# Fitting a minibinder to an archaeal CRM domain

A lone tryptophan, flanked by lysine and arginine, marks the site on this target, a CRM domain-containing protein from Archaea. A 94-residue minibinder faces its loop and the neighbouring strands with helices 3 and 4.

Target sequence: MLQQKEIQLGKKGITPEFIKDIENRLEKHRNITLKVGVLKSIRPEGKADVKKYADELVEKLGEKYTVKTLGFSIFLRKWRKARVPKE

Starting binder: SLSIEELAQKILEAMKEGKDSVEEAKKKVAGLFEELKKLVEQSEENLDKAEEALDEILDEFAAEANKAPDEEMKKLGKVLLFVFEQMNKLFADS

The two are predicted to dock like this:
């Protein structure tokens, strides 16, 4: 049974294993958006904490990935080509 | 006829209507994605343009949705998930 579209960011935070899991999922299933739910106990500052996690994910994943945040969820997508930041 | 960038902007505006009606926003979004598909099928250049334009409007939409009151943000979230599904379909054969 495969849960291909959603994972949880938990108390261990953004570990190398977590990054590798994301990379594997989005390599195996190109053209999907992966939802990352942020466990309540690791976001005491709410959306500000979620933004910090989102920024760290993009930094560690690289230029082909984009992240969007809505509420306490982070949405990740790997693209065919690197996304150049725009102003 | 509308360009890819113009279609993306119409998708963004349709998504914003989700704060008032999720179902109407979804209907408009689905129709706009059908139009976008016709252009994307024409060339890899159009596919590249569509990816860039959609990524850009999603940034703008997310920024605005996060500022909305909680009840509106929940509705806008449902529309966002629908758009991700539309994008998955659009790019599935790429």
């Amino acid at each position: 049974m495969l849960q291909q579209k959603e994972i949880q960011l938990g108390k261990k935070g953004i570990t190398p294993e977590f990054i590798k899991d994301i990379e594997n999922r989005l390599e195996k299933h190109r053209n999907i958006t992966l939802k990352v739910g942020v466990l309540k106990s690791i976001r005491p500052e709410g959306k500000a904490d979620v933004k910090k996690y989102a920024d760290e994910l993009v930094e560690k994943l690289g230029e082909k990935y984009t992240v969007k945040t809505l509420g306490f969820s982070i949405f990740l997508r790997k693209w065919r080509k690197a996304r150049v930041p725009k102003e | 006829s509308l360009s890819i960038e113009e279609l993306a902007q119409k998708i963004l505006e349709a998504m914003k209507e989700g704060k008032d009606s999720v179902e109407e926003a979804k209907k408009k979004v689905a129709g706009l994605f059908e139009e976008l598909k016709k252009l994307v099928e024409q060339s890899e250049e159009n596919l590249d343009k569509a990816e860039e334009a959609l990524d850009e409007i999603l940034d703008e939409f997310a920024a605005e949705a996060n500022k909305a009151p909680d009840e509106e943000m929940k509705k806008l979230g449902k529309v966002l998930l629908f758009v991700f599904e539309q994008m998955n379909k659009l790019f599935a054969d790429s």

All structures and outcomes here are computed, and no experiment backs them. Each design mutates the parent, meaning the best binder so far.

## Design 1

Problem: What do L81E and N88D, both in helix 4, do to the starting binder?

Solution: The result is expected to be a stronger binder and becomes the parent. E81 keeps leucine's contact with target F75 and adds a salt bridge to target K35. D88 turns a hydrogen bond with target R77 into a salt bridge and hydrogen-bonds to target T33. Both acids meet positive partners, so either could explain the gain.

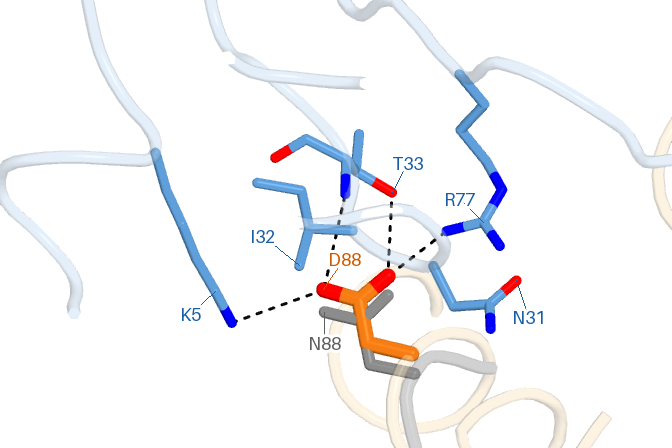
N88D near target I32, T33 and R77, with the old side chain gray, the new one orange and target residues blue. Here and below, any dashes link polar atoms that lie close in one sampled model; a bond that most other predictions lack is treated as absent in the text.

## Design 2

Problem: How do E52W and N66A in helix 3 fare?

Solution: A weaker binder is expected, so the parent stays. W52 rests against target R83, but alanine cannot make N66's hydrogen bonds to the backbone of target T69 and G71. That loss probably outweighs the new packing.

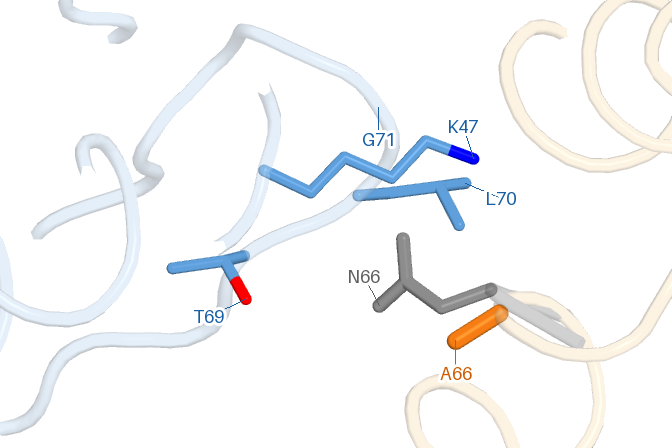
N66A beside target K47, T69, L70 and G71.

## Design 3

Problem: What follows from L47E in helix 3 and M73E in helix 4?

Solution: This design is expected to be a much stronger binder, and both mutations carry forward. E47 adds a salt bridge to target R80, where leucine only packed. E73 replaces methionine's packing against target K47 with a salt bridge and still touches target L70. Charge pairing is the likely benefit, though the two need not contribute equally.

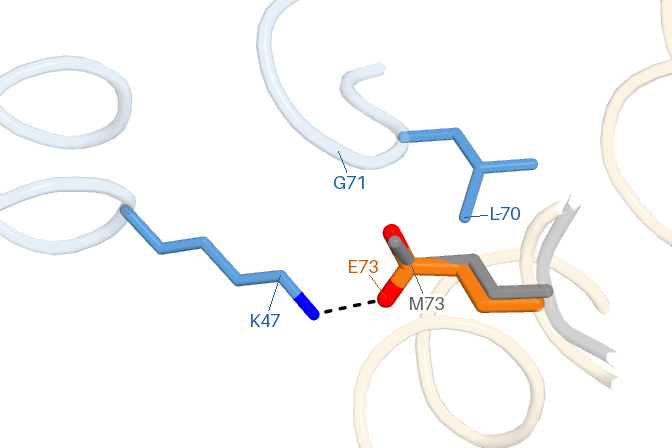
M73E beside target K47, L70 and G71.

## Design 4

Problem: What if helix 4 takes E73K and E81I?

Solution: Expect a much weaker binder. K73 puts a positive charge beside target K47, turning attraction into probable repulsion. I81 still touches target F75 but cannot pair with target K35.

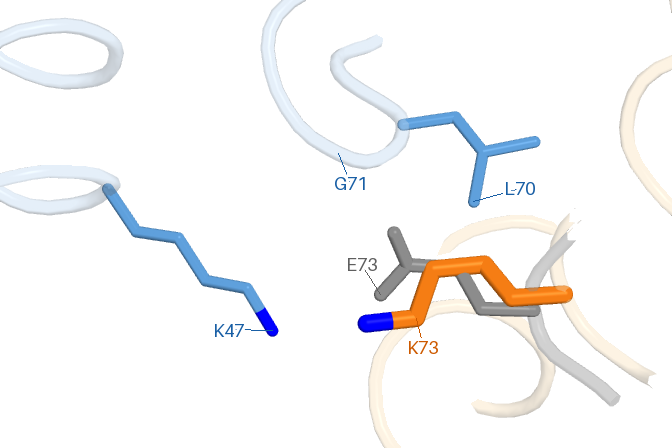
E73K with target K47, L70 and G71.

## Design 5

Problem: How does the parent respond to E47K in helix 3 and M87A in helix 4?

Solution: The pair is expected to make a much weaker binder. The binder's new lysine faces the like charge of target R80, which also loses its salt bridge with binder E51. A87 is too short to replace methionine's packing against target R77. Either change could be costly.

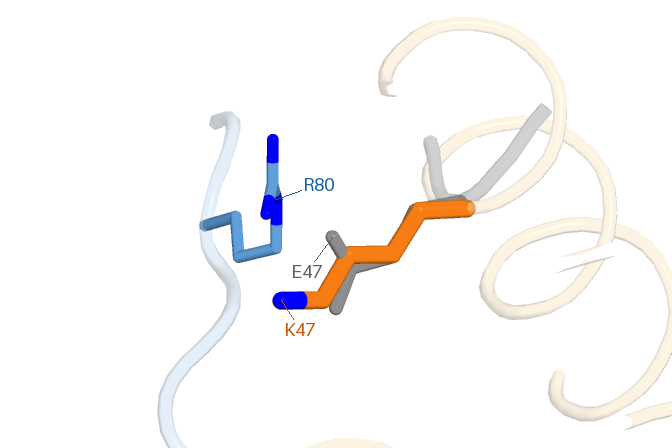
E47K next to target R80.

## Design 6

Problem: What comes of two glutamines in helix 4, G77Q and E85Q?

Solution: The binder is expected to be weaker. Q77 packs against target L70 and F75 as glycine could not, while Q85 only grazes target M1, where glutamate had no lasting partner. These local contacts do not explain the decline, although binder E51 does lose contacts with target R80.

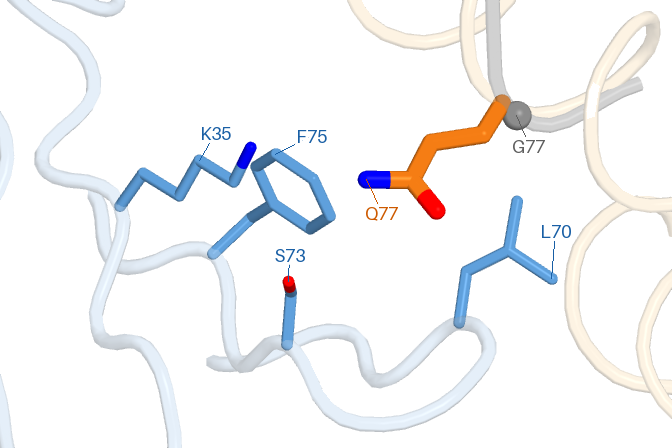
G77Q among target K35, L70, S73 and F75.

## Design 7

Problem: Where do E73W in helix 4 and D93E in the terminal loop lead?

Solution: They are expected to give a much weaker binder. W73 lies against target K47, G71 and F72 but forfeits the salt bridge. Binder position 93 hardly engages the target in either form, making the lost charge pair the likelier cause.

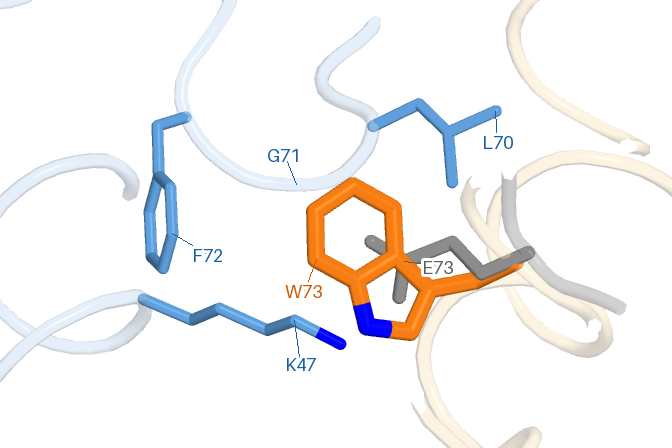
E73W near target K47, L70, G71 and F72.

## Design 8

Problem: What is the effect of L76M and F84M in helix 4?

Solution: A much weaker binder is predicted. Binder position 76 only brushes target L70, before and after. F84 spans target T33, K68, F75 and R77, whereas methionine keeps only T33 and F75. A broad, rigid ring seems to cover these strands better than a flexible chain.

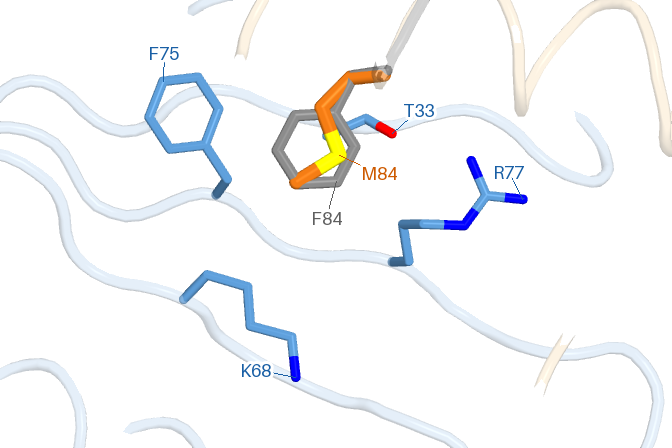
F84M facing target T33, K68, F75 and R77.

## Design 9

Problem: How do E81Q and D88W in helix 4 compare with the parent?

Solution: The design is expected to bind about equally well, and the parent stays. Q81 holds target K35 by a hydrogen bond instead of a salt bridge. W88 gives up aspartate's polar contacts and packs against target N31 and I32, while binder E51 picks up a salt bridge to target R77. These replacements may offset the losses.

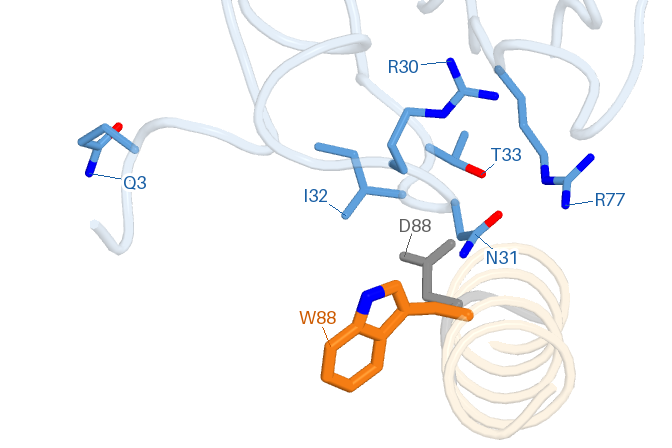
D88W among target N31, I32, T33 and R77.

## Design 10

Problem: What happens with two aromatics in helix 4, E73F and G77W?

Solution: The expected result is a much weaker binder. W77 reaches target K35, L70, S73 and F75, far beyond glycine's range, and F73 meets target L70 and G71. This packing apparently cannot repay the lost salt bridge to target K47, and the added bulk may itself interfere.

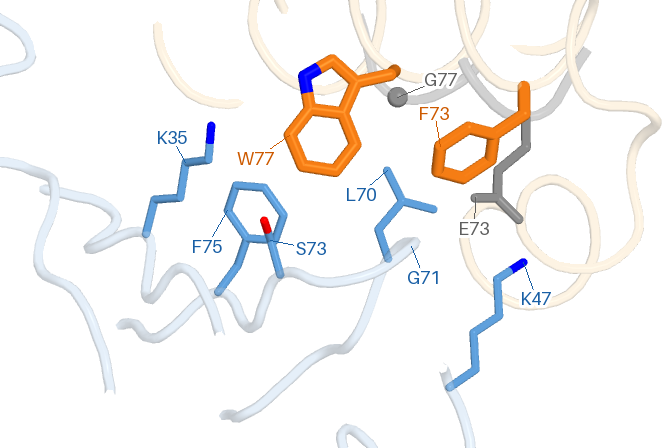
E73F and G77W with target K35, K47, L70 and F75.

## Design 11

Problem: What do N66M in helix 3 and E73D in helix 4 change?

Solution: This binder is expected to be much weaker. D73 retains the salt bridge to target K47, but both positions lose their packing against target L70. M66 also drops asparagine's hydrogen bonds to the target backbone, which, as in design 2, suggests that they matter.

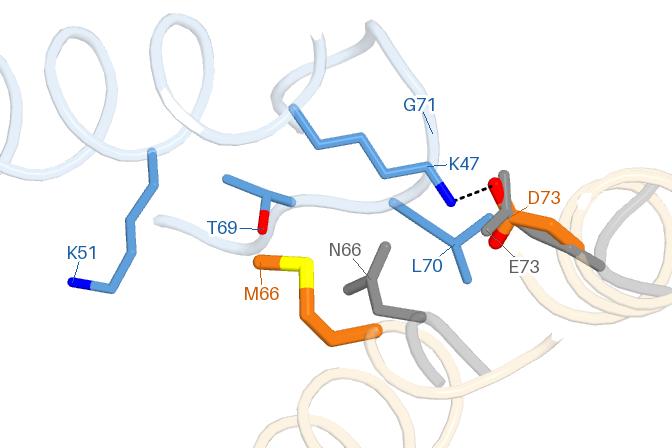
N66M and E73D near target K47, T69, L70 and G71.

## Design 12

Problem: How does helix 4 fare with F84Q and M87Q?

Solution: The prediction is a weaker binder. Q87 touches target R77 much as methionine does, but Q84 loses the ring's contacts with target K68 and R77. The echo of design 8 points toward phenylalanine's shape.

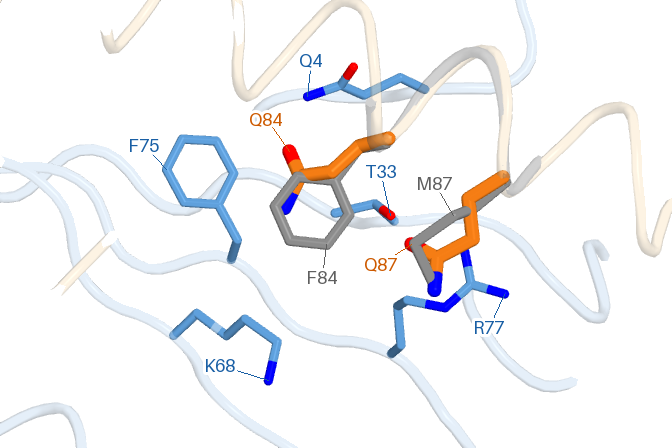
F84Q and M87Q facing target T33, K68, F75 and R77.

## Design 13

Problem: What results from E47I in helix 3 with E73M in helix 4?

Solution: Together they are expected to yield a weaker binder. I47 scarcely reaches target R80, and M73 restores the original packing against target K47, L70 and G71. Each gives up a salt bridge, which nonpolar contact apparently fails to replace in at least one case.

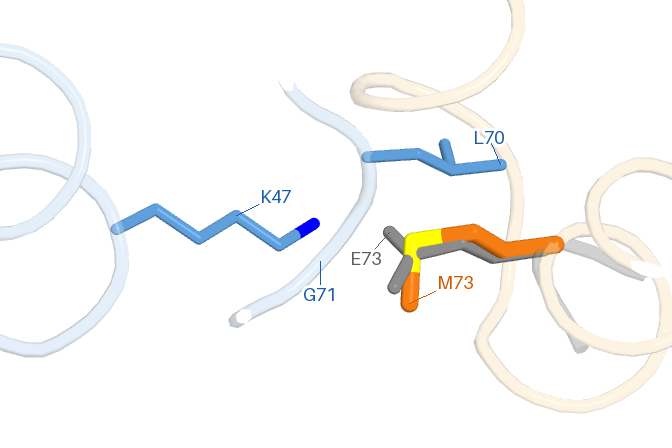
E73M beside target K47, L70 and G71.

## Design 14

Problem: What about L58Y in helix 3 and F91L in helix 4?

Solution: Here a much weaker binder is expected. Y58 makes fuller contact with target K68 than leucine does, and L91 keeps phenylalanine's partners, target N31 and R80. Binder E73 slips off target L70, but the contacts leave so large a drop unexplained.

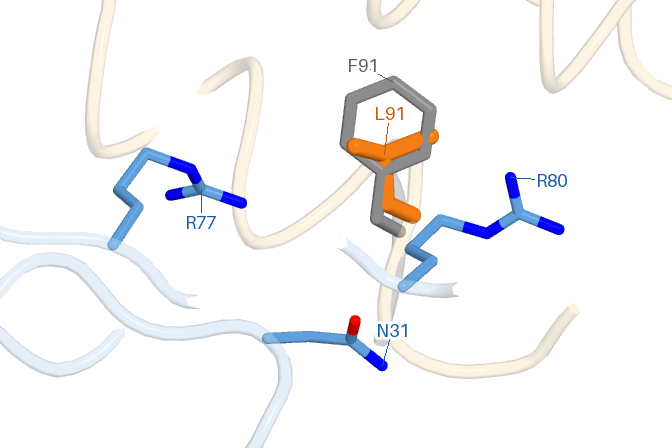
F91L near target N31, R77 and R80.

## Design 15

Problem: How do E47A in helix 3 and L80F in helix 4 play out?

Solution: The design is expected to be a stronger binder and replaces the parent. F80 keeps leucine's contacts with target L70 and F75 and extends to target K68, while binder F61 settles against L70. A47 surrenders the salt bridge to target R80, so that pair appears dispensable here. Broader aromatic packing plausibly supplies the gain, though neither mutation is tested alone.

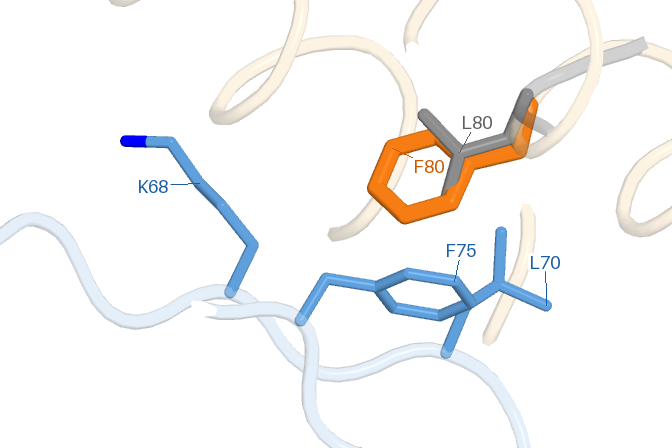
L80F facing target K68, L70 and F75.

## Design 16

Problem: What do E73K and E81M in helix 4 do to this parent?

Solution: They are expected to make it a weaker binder. K73 again confronts target K47 with a like charge, and M81 keeps contact with target F75 but loses the salt bridge to target K35. Design 4 breaks the same charge pairs, suggesting a shared cause.

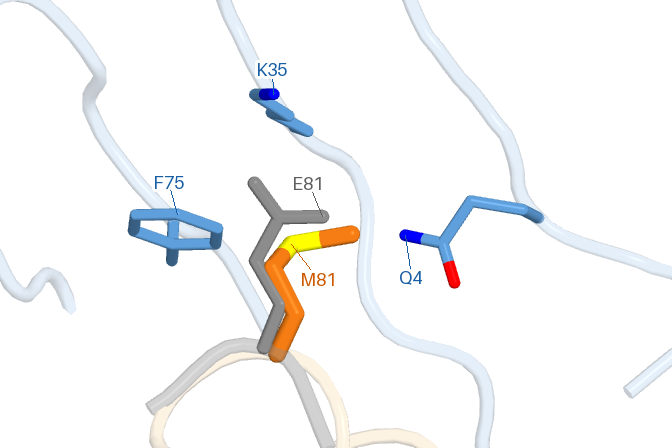
E81M near target Q4, K35 and F75.

## Design 17

Problem: What follows from L58H and F61D in helix 3?

Solution: The outcome is expected to be a much weaker binder, so the parent stands. H58 largely loses leucine's packing against target K68, and D61 abandons phenylalanine's contact with target L70. Polar side chains probably suit these packing roles poorly.

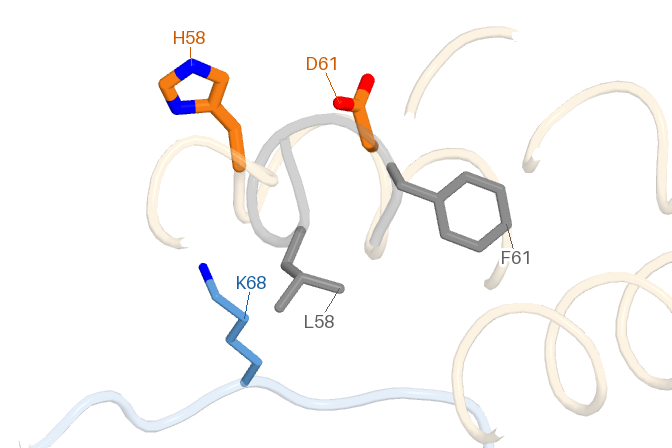
L58H and F61D near target K68, with the old binder laid onto the new pose.

## What this target wants

Design 15 is the best overall and is expected to be a much stronger binder than the start, from which it differs by L47A, M73E, L80F, L81E and N88D.

Final binder: SLSIEELAQKILEAMKEGKDSVEEAKKKVAGLFEELKKLVEQSEENADKAEEALDEILDEFAAEANKAPDEEEKKLGKVFEFVFEQMDKLFADS

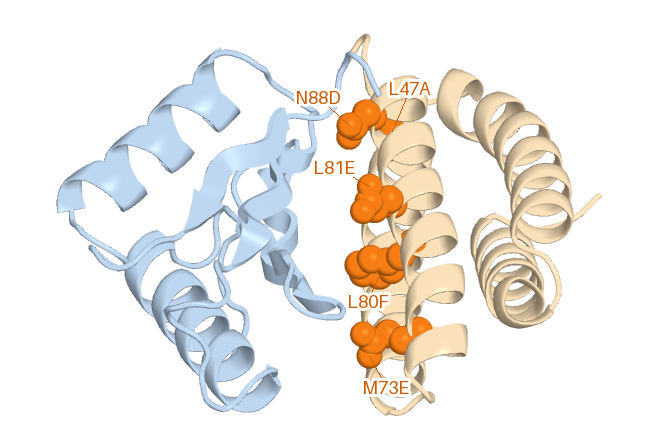
The final complex, with the target pale blue, the binder pale orange and side chains that differ from the start as orange spheres.

The predictions favor a hydrophobic centre bordered by acids, although paired mutations leave individual contributions uncertain. Binder F80 and F84 cover the target's strands around K68, L70 and F75, supported by binder L58, F61 and M87. Binder N66 hydrogen-bonds to the target backbone, and the acids of helix 3 meet the basic residues around the target's tryptophan, W79.

Glutamate is favored at binder position 73, opposite target K47: every design that replaces it is predicted to be weaker. Binder E81 and D88 suit target K35 and R77, though glutamine and tryptophan together are tolerated there, and binder position 47 can do without its acid.

The predictions disfavor positive charges facing target K47 or R80, removing binder N66 or the ring of F84, and trading the salt bridge at binder position 73 for bulk.